# A helical minibinder against a DUF302 protein

The starting design is a 66-residue minibinder that lays two helices against a DUF302 domain-containing protein from Actinomycetes. All structures and binding effects here are model predictions, and experiments might show something different.

Target sequence: MDAYADPDGELGIGTVVHGDFDEVVERTRAAIAEGGFGVLTEIDVTATLRDKLGREIERLLILGACNPAFAAEALDASRDVSLVMPCNVVVREDPALGADAVRVVAMSPAAMGRMAGVAGLGDLMGRAEEMMRGIIGSLE

Starting design: HNLSPEGRERLKQLFAGFNQAQFDYAALIAEMEERGESEEAKEETTDAFGDTALGFLLEIGEVLAQ

This is the structural model for those sequences.
Amino acid sequence: MDAYADPDGELGIGTVVHGDFDEVVERTRAAIAEGGFGVLTEIDVTATLRDKLGREIERLLILGACNPAFAAEALDASRDVSLVMPCNVVVREDPALGADAVRVVAMSPAAMGRMAGVAGLGDLMGRAEEMMRGIIGSLE
Amino acid sequence: HNLSPEGRERLKQLFAGFNQAQFDYAALIAEMEERGESEEAKEETTDAFGDTALGFLLEIGEVLAQ
């Protein structure tokens, strides 16, 4: 879990927010909405691991964020829109940094676009990258 | 510390699968709500999505740990 939950190297746009976990989640949802994205899905990984495998981890939530206009444009460029959408945003506690430390990490649209290798997506993913950096930066 | 070419390709496939599962789930829930299906039926659908999502997340974690 820890290795895949720390993607803010070459794959992520991340920050650390100090505060109550539930409050940081709500701030993240608000930032996503203000950036023009909607939350398509929400995965409570902590509850899922507990319920399905009996494993306990720190709080970890994944929000699948999608901008409908960007999704439509991506579909026009490639039918494999799932290679680059939704933009997954991870909100997780980081016990190593302290009890009030919450990491918020979005998967980098530019990195996902490079990984997908689909012609015609570079400009779109660059614009999505700028928007996501704005969203994450607003949580500072 | 970079992924091998094989690891990068595997990761691409896993993210694509994870993302597609999210689209499929959201669409199915929306259709079920439109039909007025029970909360129990929607809970079962969400539980099945949880299984699918967990599978992708565990494999993504394995690739990233290498």

On binder helix 1, N19, Q20 and Q22 hydrogen-bond to a patch formed by target T41, S82, M85 and N88, while binder F15, F18 and F23 cover the largely hydrophobic surface around it. On helix 2, D47 and D51 form salt bridges with target K52, and F49, L54 and L57 add nonpolar contacts.

Each variant is made from, and compared with, the template: the best design so far, initially the starting design.

## L64Y

Predicted binding drops with L64Y. Leucine, near the end of helix 2, rests against target Y4. Tyrosine meets target A5 instead, and binder K12 loses touch with target L83. The larger ring may fit poorly beside target Y4.

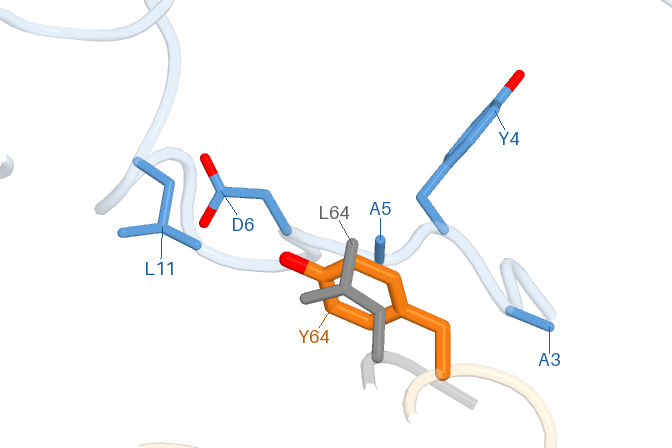
L64Y near target Y4 and A5, with the old side chain in gray, the new one in orange and target residues in blue. Only one of the repeated predictions is pictured each time, with dashes for its possible hydrogen bonds; the discussion ignores those that don't recur across predictions.

## Q22R

The Q22R variant is predicted to bind far worse. Glutamine hydrogen-bonds to target T41 and N88 and lies against target P86. With arginine, the binder has no reliable placement, suggesting that this site cannot take a long, charged side chain in place of the neutral amide.

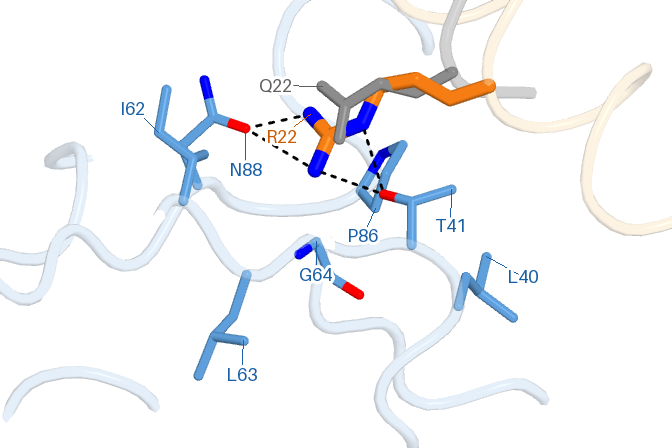
Q22R beside target T41, P86 and N88.

## N19I

Put simply, N19I is expected to make the binder stick far less tightly. Asparagine hydrogen-bonds to target N88 and to the backbone of target S82 and M85. Isoleucine's side chain can make no such bonds, which may be why the modelled complex becomes uncertain.

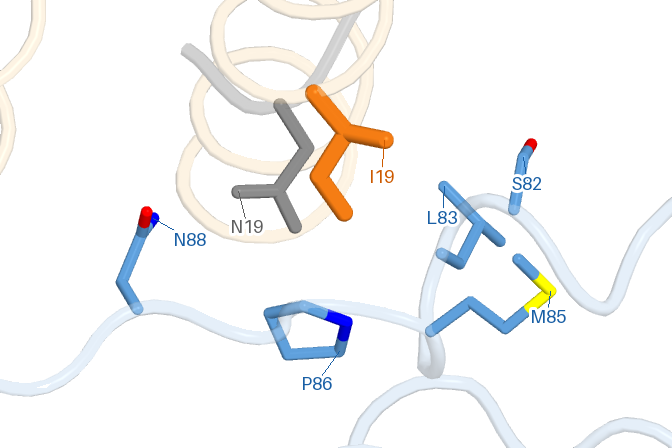
N19I beside target S82, M85 and N88.

## F18H

F18H is likely a large setback. Phenylalanine sits against target I43 and N88, whereas the histidine variant finds no convincing fit. A smaller, more polar ring is presumably a poor partner for the target's isoleucine.

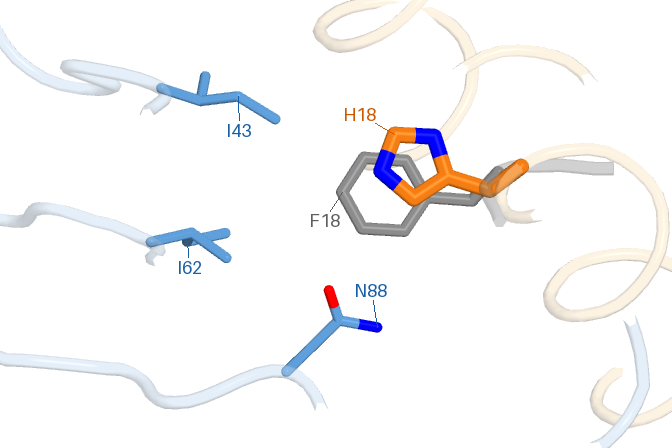
F18H, laid onto the earlier design's pose, near target I43, I62 and N88.

## A16V/L58V

Computed binding falls with A16V/L58V. On helix 1, valine touches target L83 just as alanine does, while on helix 2, position 58 gives up a faint contact with target L53. Binder K12 also loses its hydrogen bond to target A116, and binder Q20 its packing against target S82. These losses may matter, but neither change can be singled out.

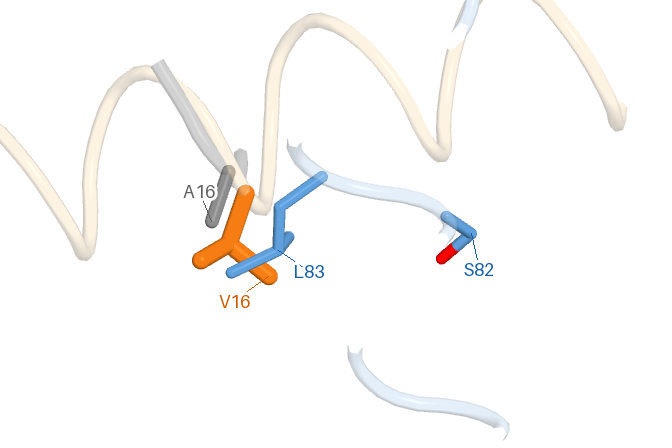
A16V next to target S82 and L83.

## F15M

The F15M variant is predicted to bind about equally well, and the template stays as it is. Phenylalanine contacts target M107 and M112, and methionine keeps only the latter. A flexible hydrophobic chain seems adequate for this methionine-rich patch.

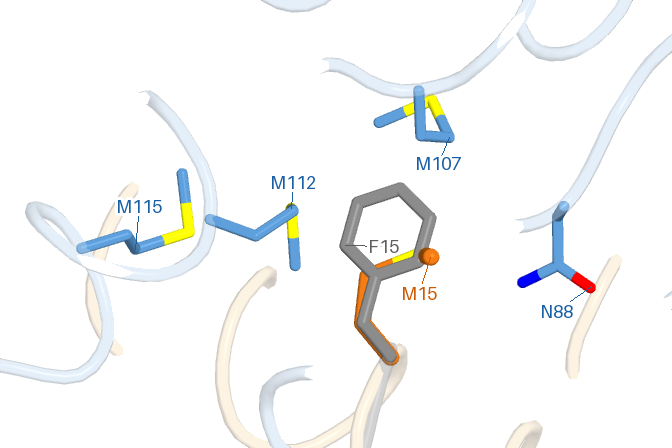
F15M among target M107, M112 and M115.

## G61Y

G61Y makes the binder stick less tightly in the prediction. This helix 2 glycine just grazes target A3, and with tyrosine the binder's position is in doubt. There may be too little room for a ring near the target's N-terminus.

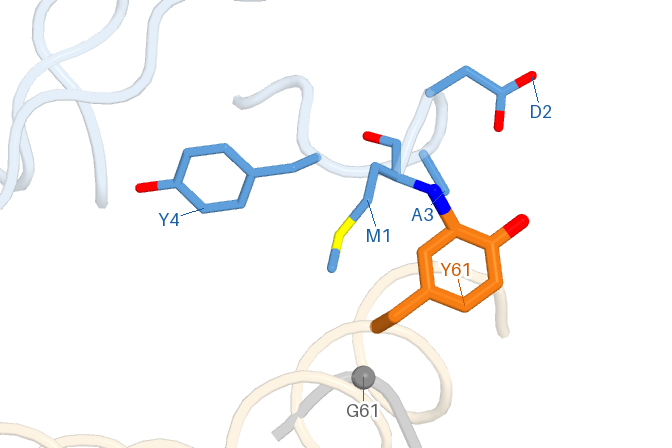
G61Y near target M1, D2, A3 and Y4.

## G50Q

G50Q is likely a large improvement, and it joins the template. Glycine, on helix 2, only brushes target T48 and K52. Glutamine reaches across to hydrogen-bond with target T48 and the backbone of target E42 and D44, lying against I43 and T48 as it does so. Binder F49 gains contact with target T41, and binder A53 with target I43.

The amide appears to fill a gap and satisfy exposed backbone groups on a target strand. That seems to outweigh the loss of the salt bridges from binder D47 and D51 to target K52, along with D47's backbone hydrogen bond.

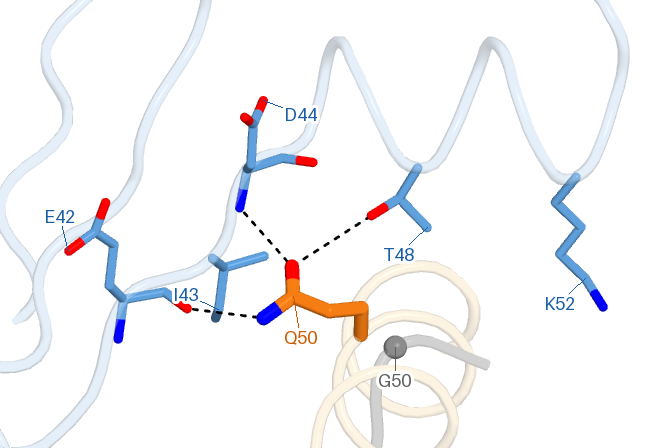
G50Q beside target E42, I43, D44 and T48.

## F18N/N19L

Predicted binding drops steeply with F18N/N19L, and the binder cannot be placed with any certainty. The pair removes both the ring lying on target I43 and the amide bonded to target S82, M85 and N88. Either loss could be responsible, given the separate results for F18H and N19I.

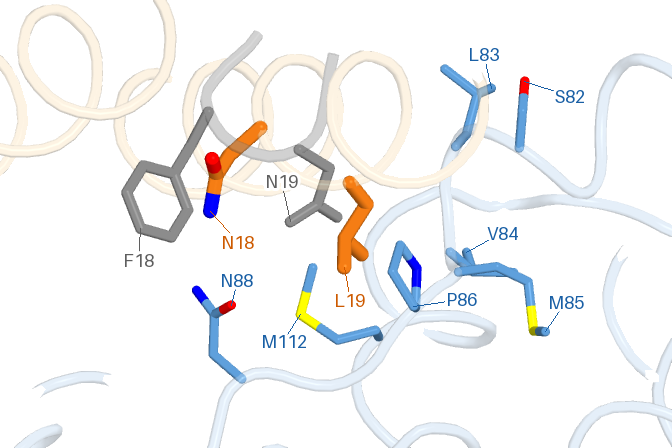
F18N/N19L near target S82, M85, P86 and N88.

## D51A

The D51A variant is expected to bind better, so the template now carries G50Q/D51A. Aspartate, already without its salt bridge, only skims target T48 and K52, and alanine does the same. The contacts do not explain the gain, though alanine may help by favoring the helix and removing an unpaired charge.

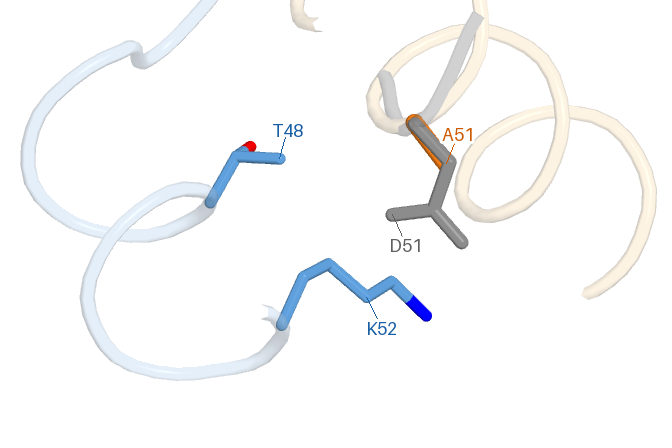
D51A near target T48 and K52.

## H1E/F49H

In short, H1E/F49H greatly loosens the binder's predicted grip, leaving no dependable bound structure. Binder H1, in the terminal loop, has no lasting contact with the target, while binder F49 covers target T41 and I43. Losing that nonpolar cover is the likelier cause, although neither change is tested alone.

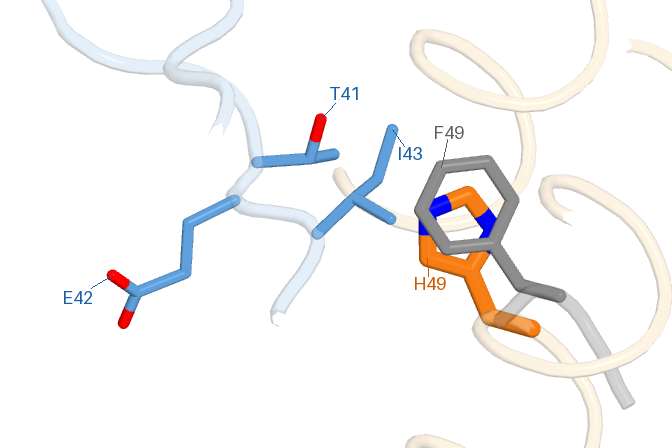
F49H beside target T41, E42 and I43.

## Q22L/F23W

Q22L/F23W is likely a major setback, with no trustworthy arrangement of the complex. Leucine cannot supply glutamine's hydrogen bonds to target T41 and N88, and tryptophan may crowd the space phenylalanine fills against target L40, M85 and P86. The two effects cannot be separated.

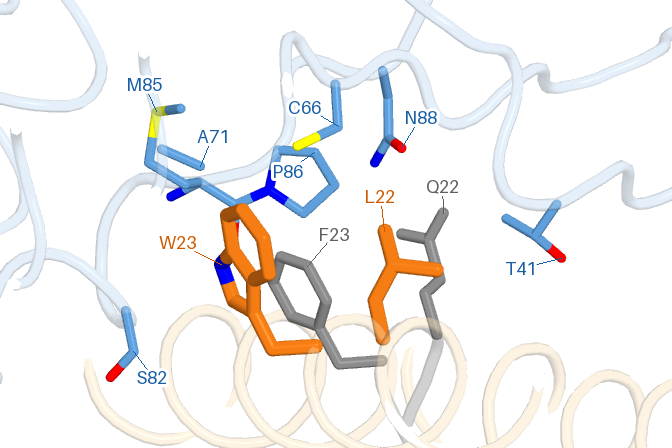
Q22L/F23W near target T41, M85, P86 and N88.

## H1R/Q22T

Modelled binding falls sharply with H1R/Q22T, and how the binder sits becomes unclear. Since binder H1 makes no stable contact, suspicion falls on Q22T. Threonine is polar, but probably too short to bridge target T41 and N88 as glutamine does.

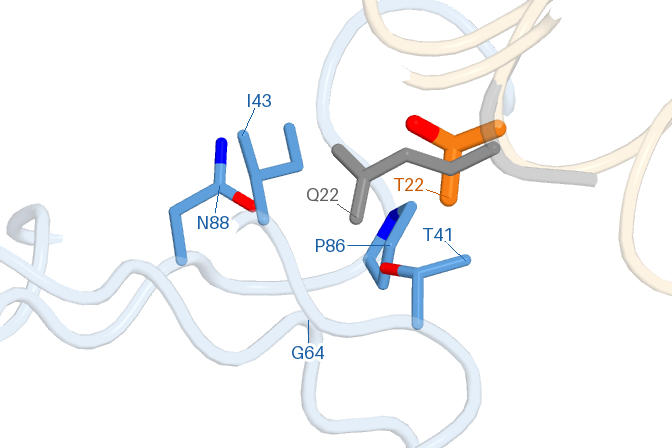
Q22T beside target T41, P86 and N88.

## Q22R/Q50H

The Q22R/Q50H variant is computed to bind far worse and has no well-defined position on the target. It replaces the glutamine bonded to target T41 and N88 and the one bonded to target E42, D44 and T48. Q22R alone is already very damaging in the starting design, so this says little about Q50H.

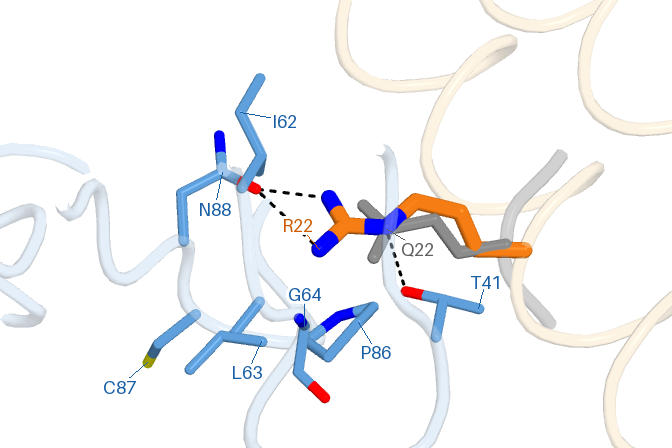
Q22R near target T41, G64, P86 and N88.

## F15M

On the G50Q/D51A template, F15M is expected to leave the binder sticking much as before, and it is not adopted. Phenylalanine here lies against target Y4, M107, M112 and M115, while methionine makes only glancing contact with target S82, M107 and M112. The ring's broader contact apparently adds little.

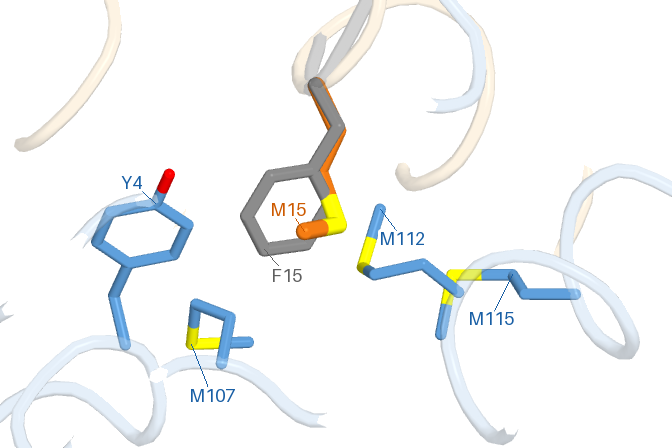
F15M among target Y4, M107, M112 and M115.

## A51H

A51H is likely a setback. Histidine presses against target K52, which alanine hardly reaches, so closer contact does not help here. With alanine ahead of both aspartate and histidine, the position seems to suit a small, helix-favoring residue.

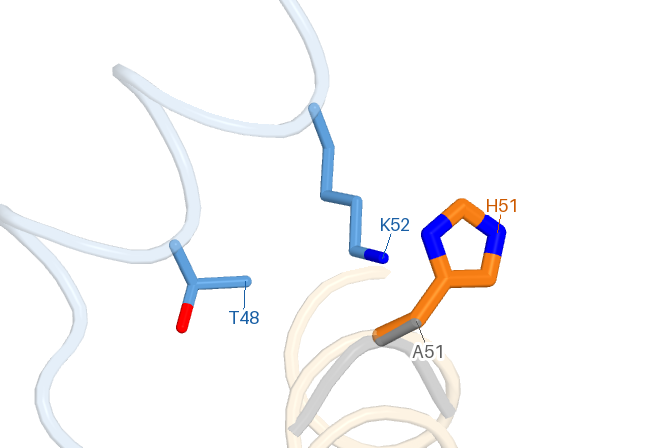
A51H near target T48 and K52.

## N19Q/L57V

Predicted binding stays about level with N19Q/L57V, and the template is unchanged. Glutamine keeps asparagine's packing and its hydrogen bond to the target S82 backbone, but not the bonds to target M85 and N88. Valine draws back from target I62, and binder Q20 loses its bond to target S82. The contrast with N19I suggests that having an amide at position 19 matters more than keeping every bond.

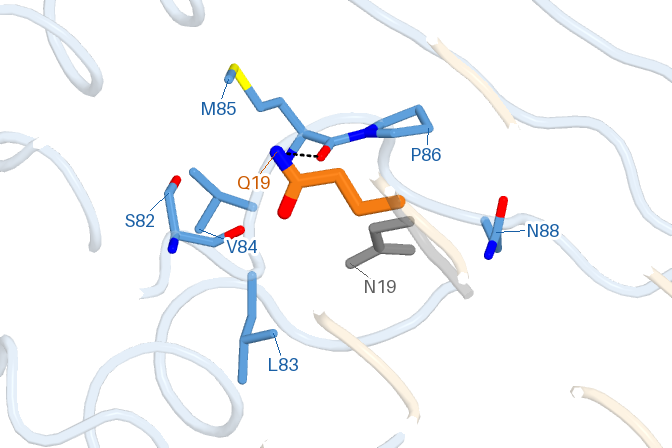
N19Q beside target S82, M85, P86 and N88.

## F15M/F23L

The F15M/F23L variant is predicted to bind better and becomes the template. Methionine retains contact with target Y4 and M112 but lets go of target M107 and M115. Leucine stays on target P86 and trades target L40 and M85 for S82. Binder Q22 now also meets target I43, and binder Y25 meets target T41.

Because F15M alone is neutral, the gain probably comes from F23L or from the combination. Smaller side chains may let helix 1 settle closer to the target strand.

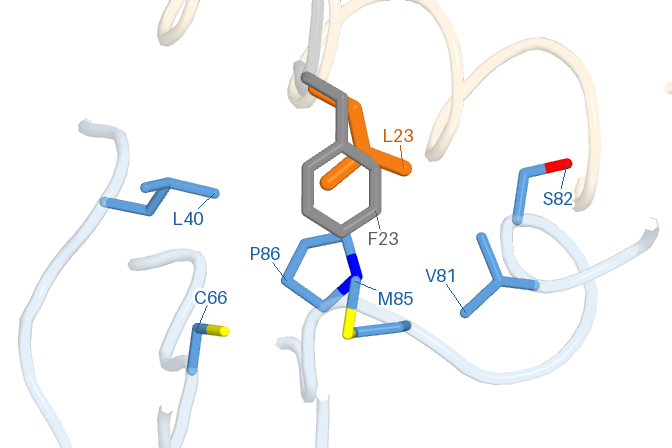
F23L among target L40, S82, M85 and P86.

## K12R

Put simply, K12R leaves the modelled binder sticking about as tightly, so lysine stays. On helix 1, it touches target L83 and A116 and hydrogen-bonds to the latter's backbone. Arginine keeps that bond and adds one to the target M115 backbone, while shifting its packing onto that methionine. The gains and losses appear to cancel.

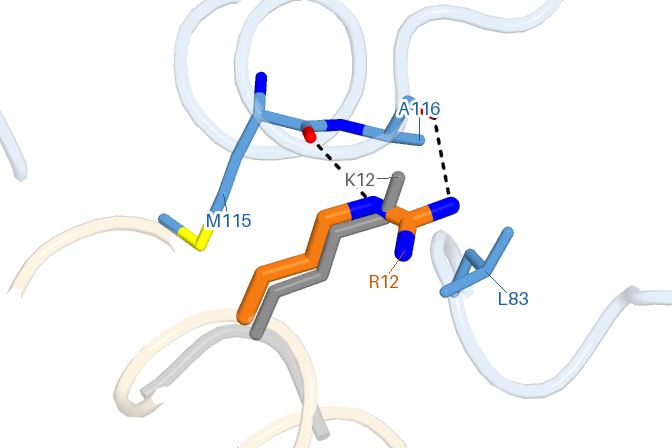
K12R beside target L83, M115 and A116.

## The final design and what this target wants

The best design carries F15M/F23L/G50Q/D51A. It is predicted to bind far better than the starting design, with a confidently modelled interface.

Final design: HNLSPEGRERLKQLMAGFNQAQLDYAALIAEMEERGESEEAKEETTDAFQATALGFLLEIGEVLAQ

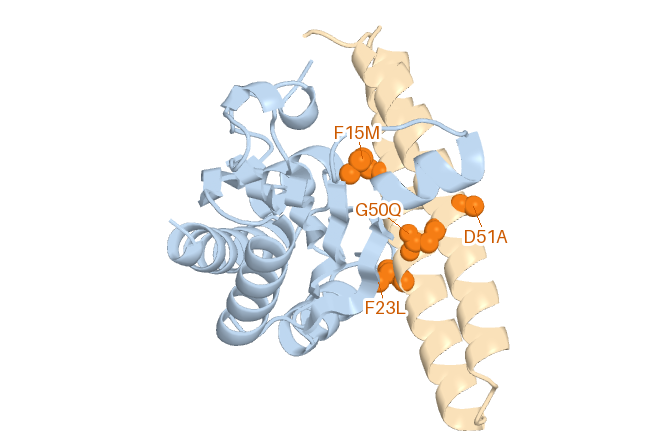
The whole final complex, with the target in pale blue, the binder in pale orange and the side chains changed by F15M/F23L/G50Q/D51A as orange spheres.

The predictions favor neutral amides at the center of the interface. Binder Q22 bridges target T41 and N88, and binder Q50 reaches target T48 and the strand backbone at E42 and D44. Binder N19 bonds to target N88 and the S82 backbone, and glutamine is tolerated there when paired with L57V.

Around these, the predictions favor hydrophobic cover: phenylalanines at binder positions 18 and 49 against target I43, and leucine at 23 against target P86, in the company of binder M15. Position 15 on its own accepts phenylalanine or methionine, and position 12 accepts lysine or arginine. With Q50 present, alanine is the best residue tried at 51, and salt bridges to target K52 appear dispensable.

The changes to avoid, by these predictions, are replacing binder Q22, putting a hydrophobic residue at 19, and making 18 or 49 polar, though some of that evidence comes from paired changes. Tyrosine at 61 or 64, histidine at 51 and the A16V/L58V pair are also disfavored.